# Designing a nanobody against a DUF2795 domain-containing protein

A leucine on one of the target's helices lies at the centre of this site, where the starting nanobody's CDR2 and CDR3 loops converge. The target is a DUF2795 domain-containing protein from the Terrabacteria group, and the sequence may cover just one domain.

Target sequence: MIMKQMWDKETQTHLREHMRWPATGKAILEACNLMAHVPEADRTRAKQKLNPTKTYRSVDDAMADLNR

Starting nanobody: QVQLQESGGGLVQAGGSLRLSCAASGRTSRIVAMGWFRQAPGKEREFVAAISLLGGITKYVDSVKGRFTISRDNSKNTVYLEMNSLKPEDTAVYYCGAMRRYRGGLTNPEDYDYWGQGTQVTVSS

In silico complex, binder last:
């Protein structure tokens, strides 16, 4: 079964528009908890995949770790 | 540019209630969160309560949980802080802040881009 790519386009757009970049993994995870549209499964998977102390330059940079 | 105007402060006896308002004007469409902070004489500005406008999530400092409620109006341009069971320790200047972009959570004043002038709350014993 092929794993679903994260994040969906809507979430990507919200993160690009509403987050300050660069951002740590911790900051990204906290911001996702403040947005109503991010599914709980996506938040759980992001918590498992992102490094909370690593600084990510962009949504695309974070997605590289997310989808490994 | 965003301007914030606080109102509703004043003098109240311990156990009393006040409702603070913060009206945002200007280019408000990109505001993602609004919050209340307070500063007592000789102390640093501390987090009180905040609301994420994109998700409606609220956060409170532990010392005000159960006593204070943050809310927003349907237009999303005004937030309120309902303060009940006020204590002398709540005496401070209360500032409204607005955040354009998330940088993590809601509790760090350095992440807020716009500030009001403050409104004095004085709780007498």
């Amino acid at each position: 079964m092929i794993m679903k790519q994260m994040w969906d386009k809507e979430t990507q757009t919200h993160l690009r528009e509403h987050m300050r970049w660069p951002a740590t993994g911790k900051a990204i995870l906290e911001a996702c908890n403040l947005m109503a549209h991010v599914p709980e499964a996506d938040r759980t998977r992001a918590k498992q995949k992102l490094n909370p102390t690593k600084t990510y330059r962009s949504v695309d940079d974070a997605m590289a770790d997310l989808n490994r | 540019q965003v301007q914030l105007q606080e109102s509703g402060g004043g003098l109240v006896q311990a156990g009393g209630s006040l409702r603070l308002s913060c009206a945002a004007s200007g280019r408000t469409s990109r505001i993602v969160a609004m919050g209340w902070f307070r500063q007592a004489p000789g102390k640093e500005r501390e987090f009180v309560a905040a609301i994420s406008l994109l998700g409606g999530i609220t956060k409170y400092v532990d010392s005000v949980k159960g006593r204070f409620t943050i809310s927003r109006d349907n237009s999303k341009n005004t937030v309120y802080l309902e303060m009940n069971s006020l204590k002398p320790e709540d005496t401070a200047v209360y500032y409204c802040g607005a955040m354009r972009r998330y940088r993590g959570g809601l509790t760090n004043p350095e992440d807020y881009d716009y500030w009001g002038q403050g409104t004095q709350v004085t709780v007498s014993s």

Numbering runs sequentially along each chain, with no antibody numbering scheme. The central leucine is the target's Leu34, and His18, Arg20 and Met35 also line the site. Every structure and binding outcome here is a prediction, with no experimental measurement behind it. Each round makes substitutions in the template, the best nanobody so far, and is compared with it.

1. What does G105V + D113E do? In the binder's CDR3, Gly105 hydrogen-bonds through its backbone to target Glu30, and Asp113 forms a salt bridge with target Arg20. Predicted affinity falls sharply, and the template stays. The variant has no reliable modelled placement. Valine may distort a backbone that needs glycine's freedom, but the two substitutions cannot be judged separately.

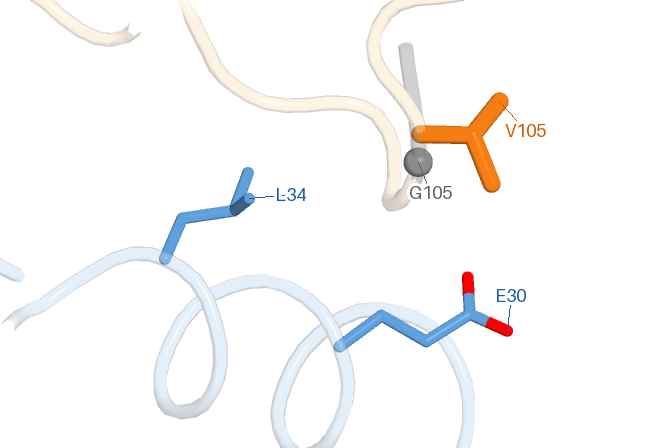
G105V near target Glu30 and Leu34, with the old side chain gray, the new one orange and target residues blue. Here and below, any dashes link polar atoms that lie close in one sampled model; some don't hold up in repeat predictions, and the text doesn't count them.

2. How does G55I fare in CDR2? The binder's Gly55 shares a backbone hydrogen bond with target Leu34. The substitution is expected to reduce affinity greatly and is dropped. No dependable complex emerges, possibly because the loop, as it sits in this template, cannot accommodate a branched side chain.

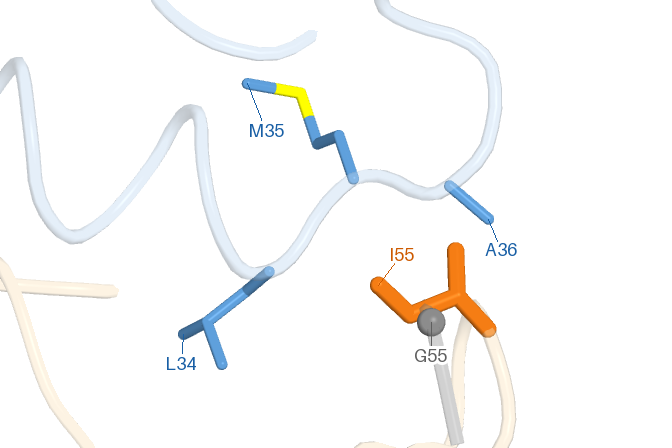
G55I with target Leu34, Met35 and Ala36.

3. What follows from Y102H? The binder's Tyr102, in CDR3, makes backbone hydrogen bonds with target His18 and Arg20 and packs against His18, Ala31, Leu34 and Met35. The variant underperforms in silico and is set aside. Histidine keeps the hydrogen bonds but loses the packing with His18 and Met35. Its smaller, more polar ring probably fills this largely nonpolar pocket less well.

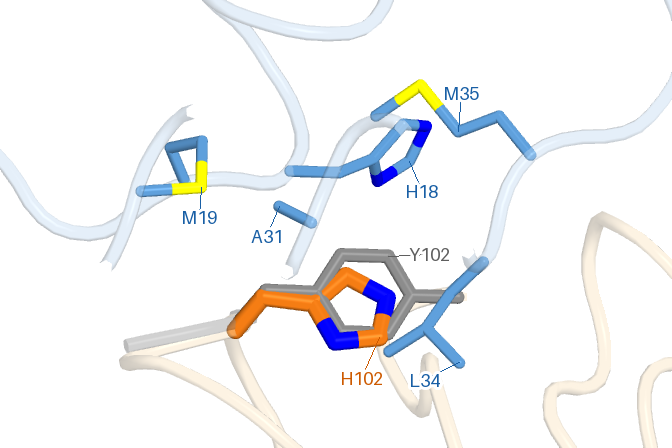
Y102H among target His18, Met19, Ala31, Leu34 and Met35.

4. What is the effect of R103S + D113R? The binder's Arg103 lies against target Arg20, bringing two positive charges together, while Asp113 pairs with that same arginine. The combination is predicted to improve binding and becomes the template. Ser103 still touches Arg20, Arg113 has no lasting target contact, and the binder's Leu54 gains packing with target Met35. Relief of charge repulsion may outweigh the lost salt bridge, though this round isolates neither substitution.

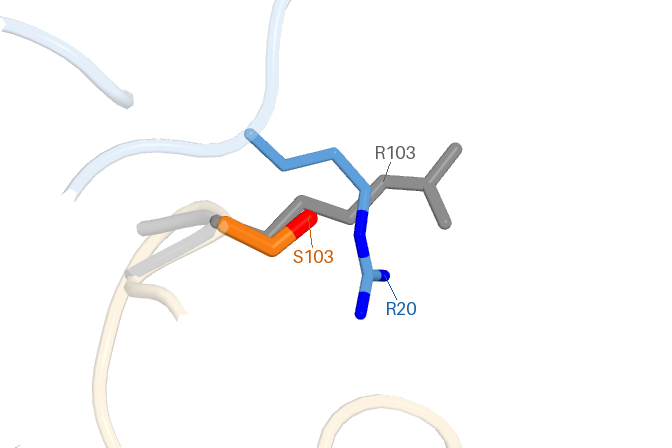
R103S beside target Arg20.

5. Does L54I change anything? The binder's Leu54, in CDR2, packs against target His18 and Met35 and shares a backbone hydrogen bond with Ala36. Predicted affinity falls, so leucine stays. Isoleucine retains only the His18 contact. Branching closer to the backbone may shift this loop conformation away from Met35 and Ala36.

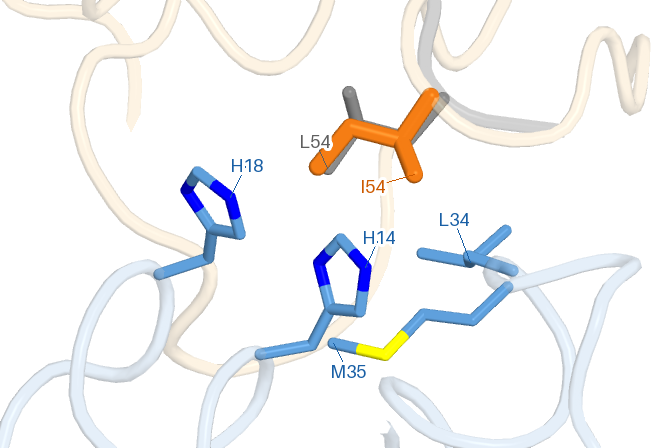
L54I with target His14, His18, Leu34 and Met35.

6. How does Y102F compare? The binder's Tyr102 still fills the pocket formed by target His18, Ala31, Leu34 and Met35. The substitution is expected to enhance affinity and is carried forward. Phenylalanine preserves that packing and the backbone bonds to His18 and Arg20, suggesting that the pocket prefers a ring with no hydroxyl to bury. The gain comes despite lost hydrogen bonds from binder Gly55 to target Leu34 and from binder Arg101 to the backbone of target Glu17.

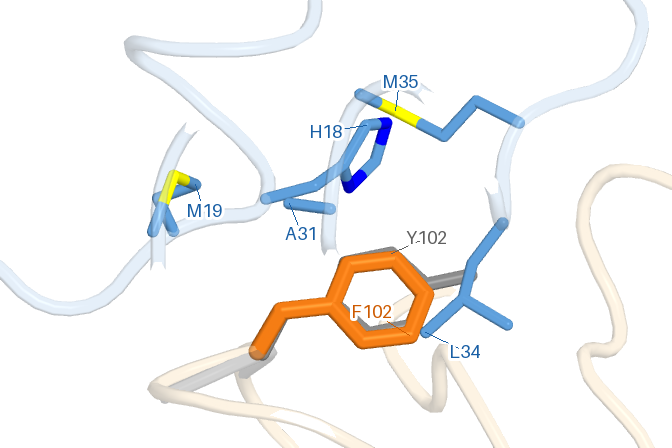
Y102F among target His18, Met19, Ala31, Leu34 and Met35.

7. What does I57R bring to CDR2? The binder's Ile57 rests on target Leu34. Predicted affinity is about the same, and the template is kept. Arginine maintains that packing and adds a hydrogen bond to the backbone of target Asn33. It also approaches the target's positively charged Arg43, which might offset the new bond.

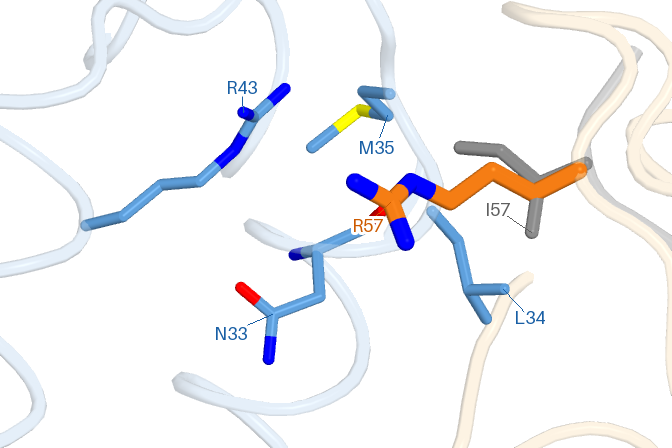
I57R with target Asn33, Leu34, Met35 and Arg43.

8. What happens with G55A + F102I? The binder's Gly55 now only grazes target Ala36, while Phe102 occupies the pocket. The pair is predicted to diminish binding severely and is discarded. Ala55 packs against target Met35 and Ala36, but Ile102 loses His18 and Met35 packing, and binder Leu54 loses its backbone bond to Ala36. The echo of Y102H makes the missing ring a likely cause, although alanine's share is unknown.

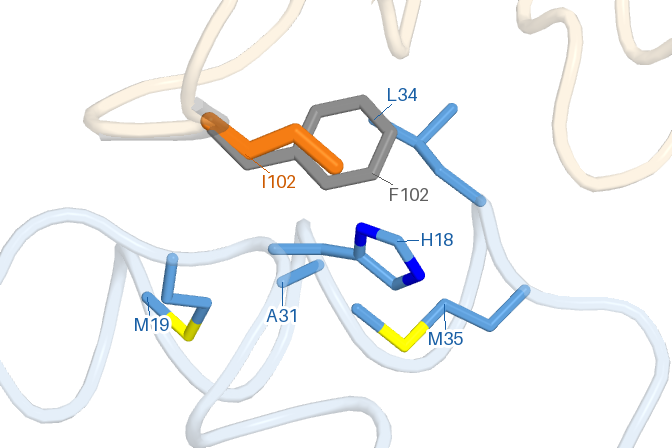
F102I among target His18, Met19, Ala31, Leu34 and Met35.

9. How does CDR1 respond to V32T? The binder's Val32 packs against target His18. Predicted affinity drops steeply, so valine remains. The modelling yields no trustworthy binding arrangement. Threonine has nearly valine's shape but replaces a methyl with a hydroxyl, which suggests that this spot needs to be nonpolar.

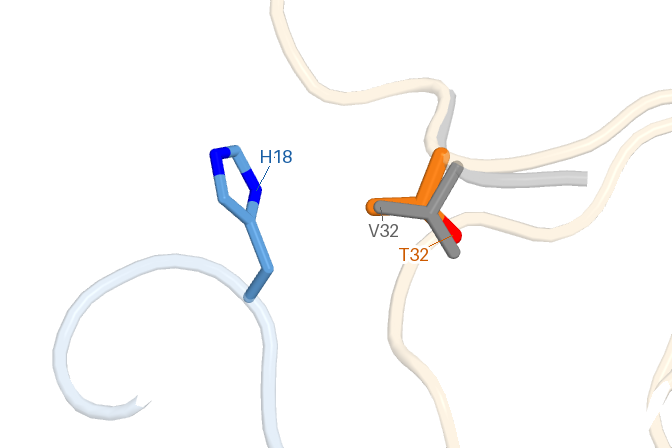
V32T beside target His18.

10. Does R113K make a difference? The binder's Arg113 has no persistent contact with the target. Predicted binding is essentially unchanged, and arginine is retained. Lysine makes no stable contact either, as might be expected when one positive side chain replaces another outside the interface.

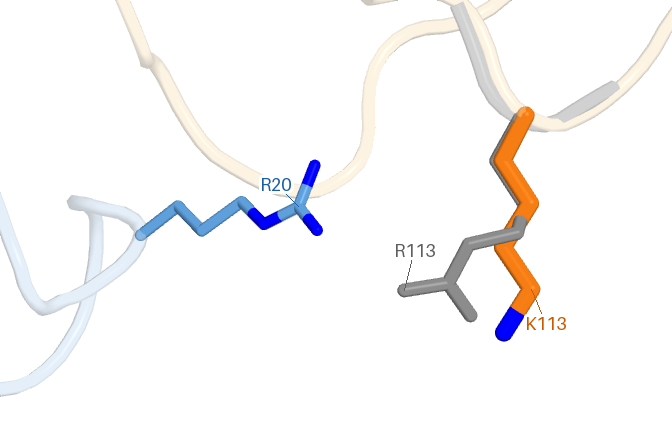
R113K with target Arg20.

11. What does G55I do in the present template? The binder's Gly55 only brushes target Ala36, having lost its bond to Leu34 in round 6. The variant outperforms in silico and becomes the template. Ile55 packs against target Leu34, Met35, Ala36 and His37, which plausibly more than repays the loss of binder Leu54's backbone bond to Ala36 and binder Ser103's packing with Arg20. The same substitution fared very badly in round 2, so the intervening CDR3 changes may have repositioned CDR2 enough to admit it.

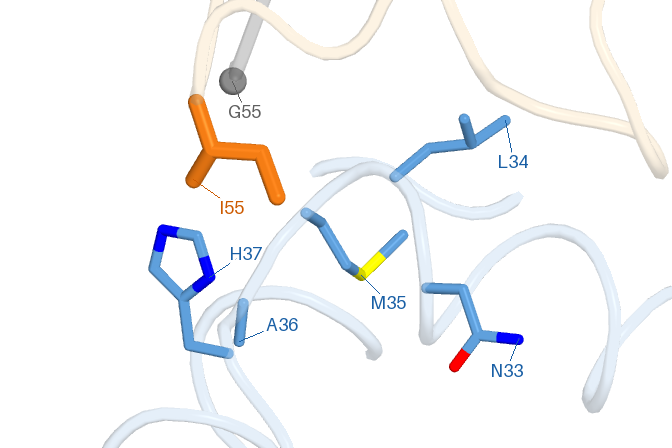
G55I with target Asn33, Leu34, Met35, Ala36 and His37.

12. What comes of S52L + G105M? The binder's Ser52, in CDR2, packs against target Leu34 and hydrogen-bonds to its backbone, while Gly105 bonds to target Glu30. Together they are predicted to impair binding heavily, and neither is kept. No convincing complex is found. Leucine lacks serine's hydroxyl and both substitutions add bulk at close contacts, so either could be responsible.

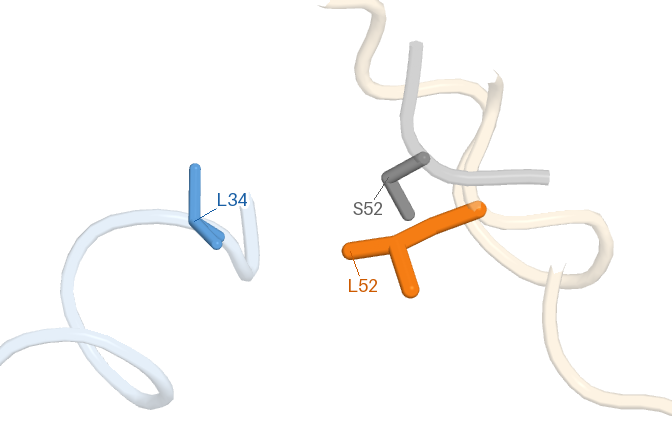
S52L beside target Leu34.

13. How does S103Y play out? The binder's Ser103 makes only glancing contact with target Met19, Arg20 and Ala27. The substitution is expected to reduce affinity drastically, and serine stays. The variant cannot be placed on the target with confidence. Since the starting design accommodates a long, flexible arginine here, the difficulty may be tyrosine's broad, rigid ring.

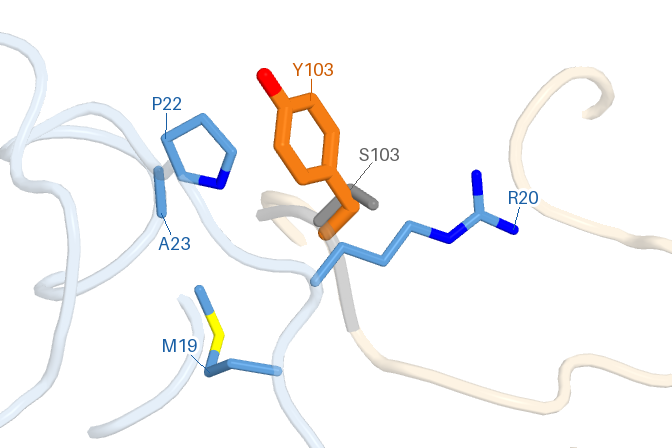
S103Y with target Met19, Arg20, Pro22 and Ala23.

14. What results from I57R + R113D? The binder's Ile57 lies on target Leu34, and Arg113 has no steady partner on the target. Predicted affinity holds roughly level, leaving the template in place. Arg57 packs against target Asn33 and Leu34 and bonds to the Asn33 backbone, while Asp113 restores the salt bridge with target Arg20. These polar contacts may gain little over the interactions with water that they replace.

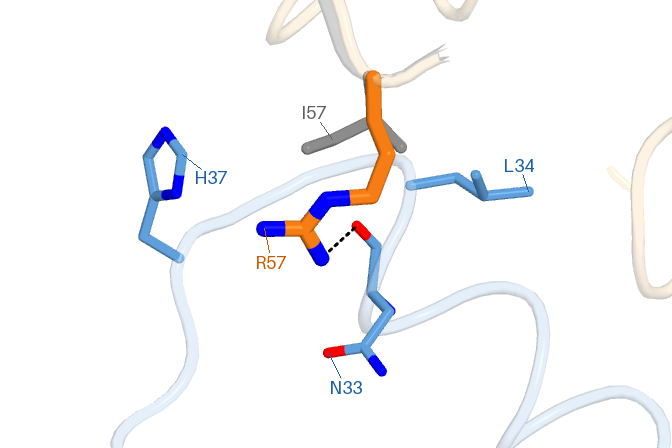
I57R with target Asn33, Leu34 and His37.

15. What does L54I do next to Ile55? The binder's Leu54 packs against target His18 and Met35. The variant performs about equally in silico and is not adopted. Isoleucine keeps both contacts this time. Unlike in round 5, there is no backbone bond to target Ala36 to lose, which may also help explain the tolerance.

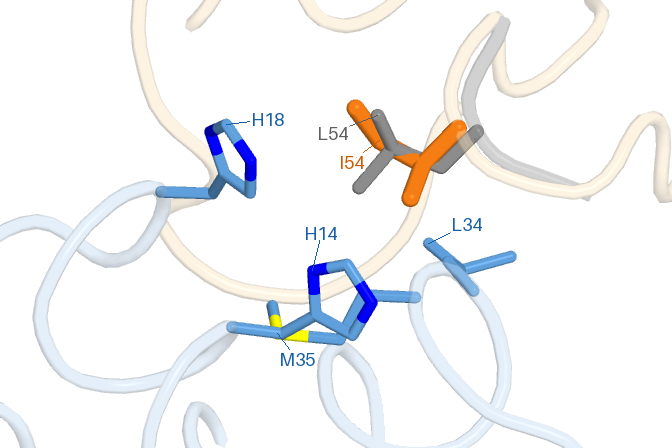
L54I with target His14, His18, Leu34 and Met35.

16. How do the substitutions combine in L54I + I57R? The binder's Leu54 touches target His18 and Met35, and Ile57 touches target Leu34. Predicted binding scarcely moves, so the template stands. Ile54 extends its packing to target His14, while Arg57 packs against Asn33 and Leu34 and hydrogen-bonds to His37 and the Asn33 backbone. The contacts do not explain why these additions bring no gain.

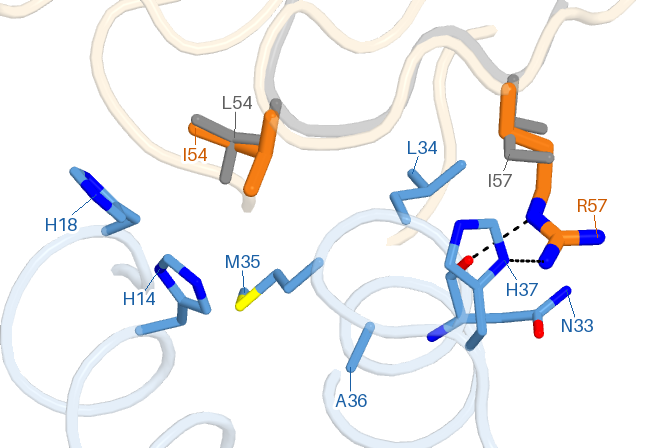
L54I + I57R with target His14, His18, Asn33, Leu34, Met35, Ala36 and His37.

17. What about R113D alone? The binder's Arg113 still makes no lasting target contact. The charge reversal leaves predicted affinity much as it was and is not carried forward. Aspartate forms no steady salt bridge this time. With arginine, lysine and aspartate all performing similarly, R103S looks the likelier source of the gain in round 4.

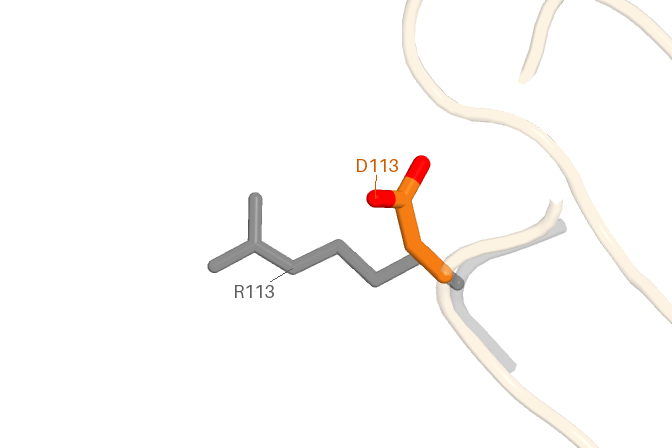
R113D, with no target residue close enough to be drawn.

18. What is the consequence of F102S? The binder's Phe102 packs against target His18, Ala31, Leu34 and Met35, with backbone bonds to His18 and Arg20. The variant underperforms by a wide margin in silico, and phenylalanine is kept. No credible bound arrangement remains. Serine could in principle make the same backbone bonds, so the likely problem is an emptied pocket.

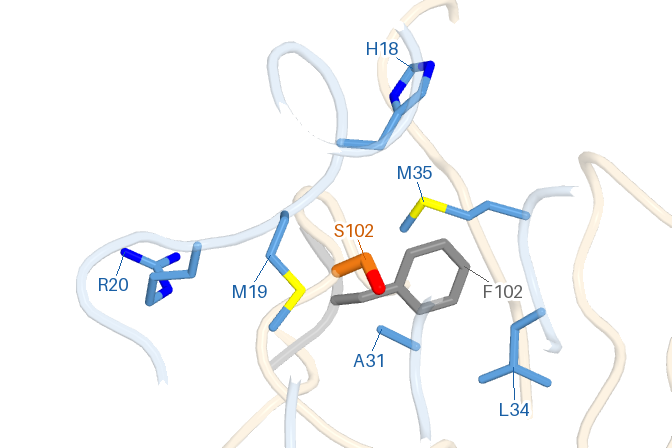
F102S laid onto the earlier design's pose, with target His18, Met19, Arg20, Ala31, Leu34 and Met35.

The best design overall is the template from round 11, carrying G55I + Y102F + R103S + D113R. Its interface is modelled with confidence, and it is predicted to bind far better than the starting nanobody.

Final nanobody: QVQLQESGGGLVQAGGSLRLSCAASGRTSRIVAMGWFRQAPGKEREFVAAISLLIGITKYVDSVKGRFTISRDNSKNTVYLEMNSLKPEDTAVYYCGAMRRFSGGLTNPEDYRYWGQGTQVTVSS

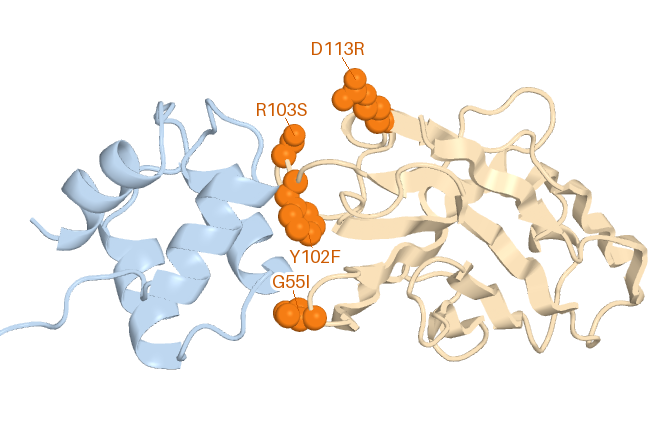
The whole final complex, with the target pale blue, the binder pale orange and side chains that differ from the start as orange spheres.

For this target, the predictions favor nonpolar packing around its His18, Leu34 and Met35. Binder position 102 does best with phenylalanine, whose ring fills the pocket while its backbone bonds to target His18 and Arg20. Binder Val32 and Arg101 also cover His18, and Leu54, or isoleucine in the later template, spans His18 and Met35. Isoleucine at binder position 55 extends the packing across target Leu34 to His37, but is favored only with the CDR3 changes in place. Binder Ser52, Ile57 and Leu106 surround Leu34, and Gly105 bonds to target Glu30.

The predictions argue against a smaller or more polar side chain at binder position 102, threonine at 32 and tyrosine at 103, where a small, uncharged residue appears to suit the nearby target Arg20. Ser52 and Gly105 are safest left alone, though each was only replaced alongside another substitution. Arginine's extra hydrogen bonds at binder position 57 and the choice of charge at 113 offer no clear predicted benefit.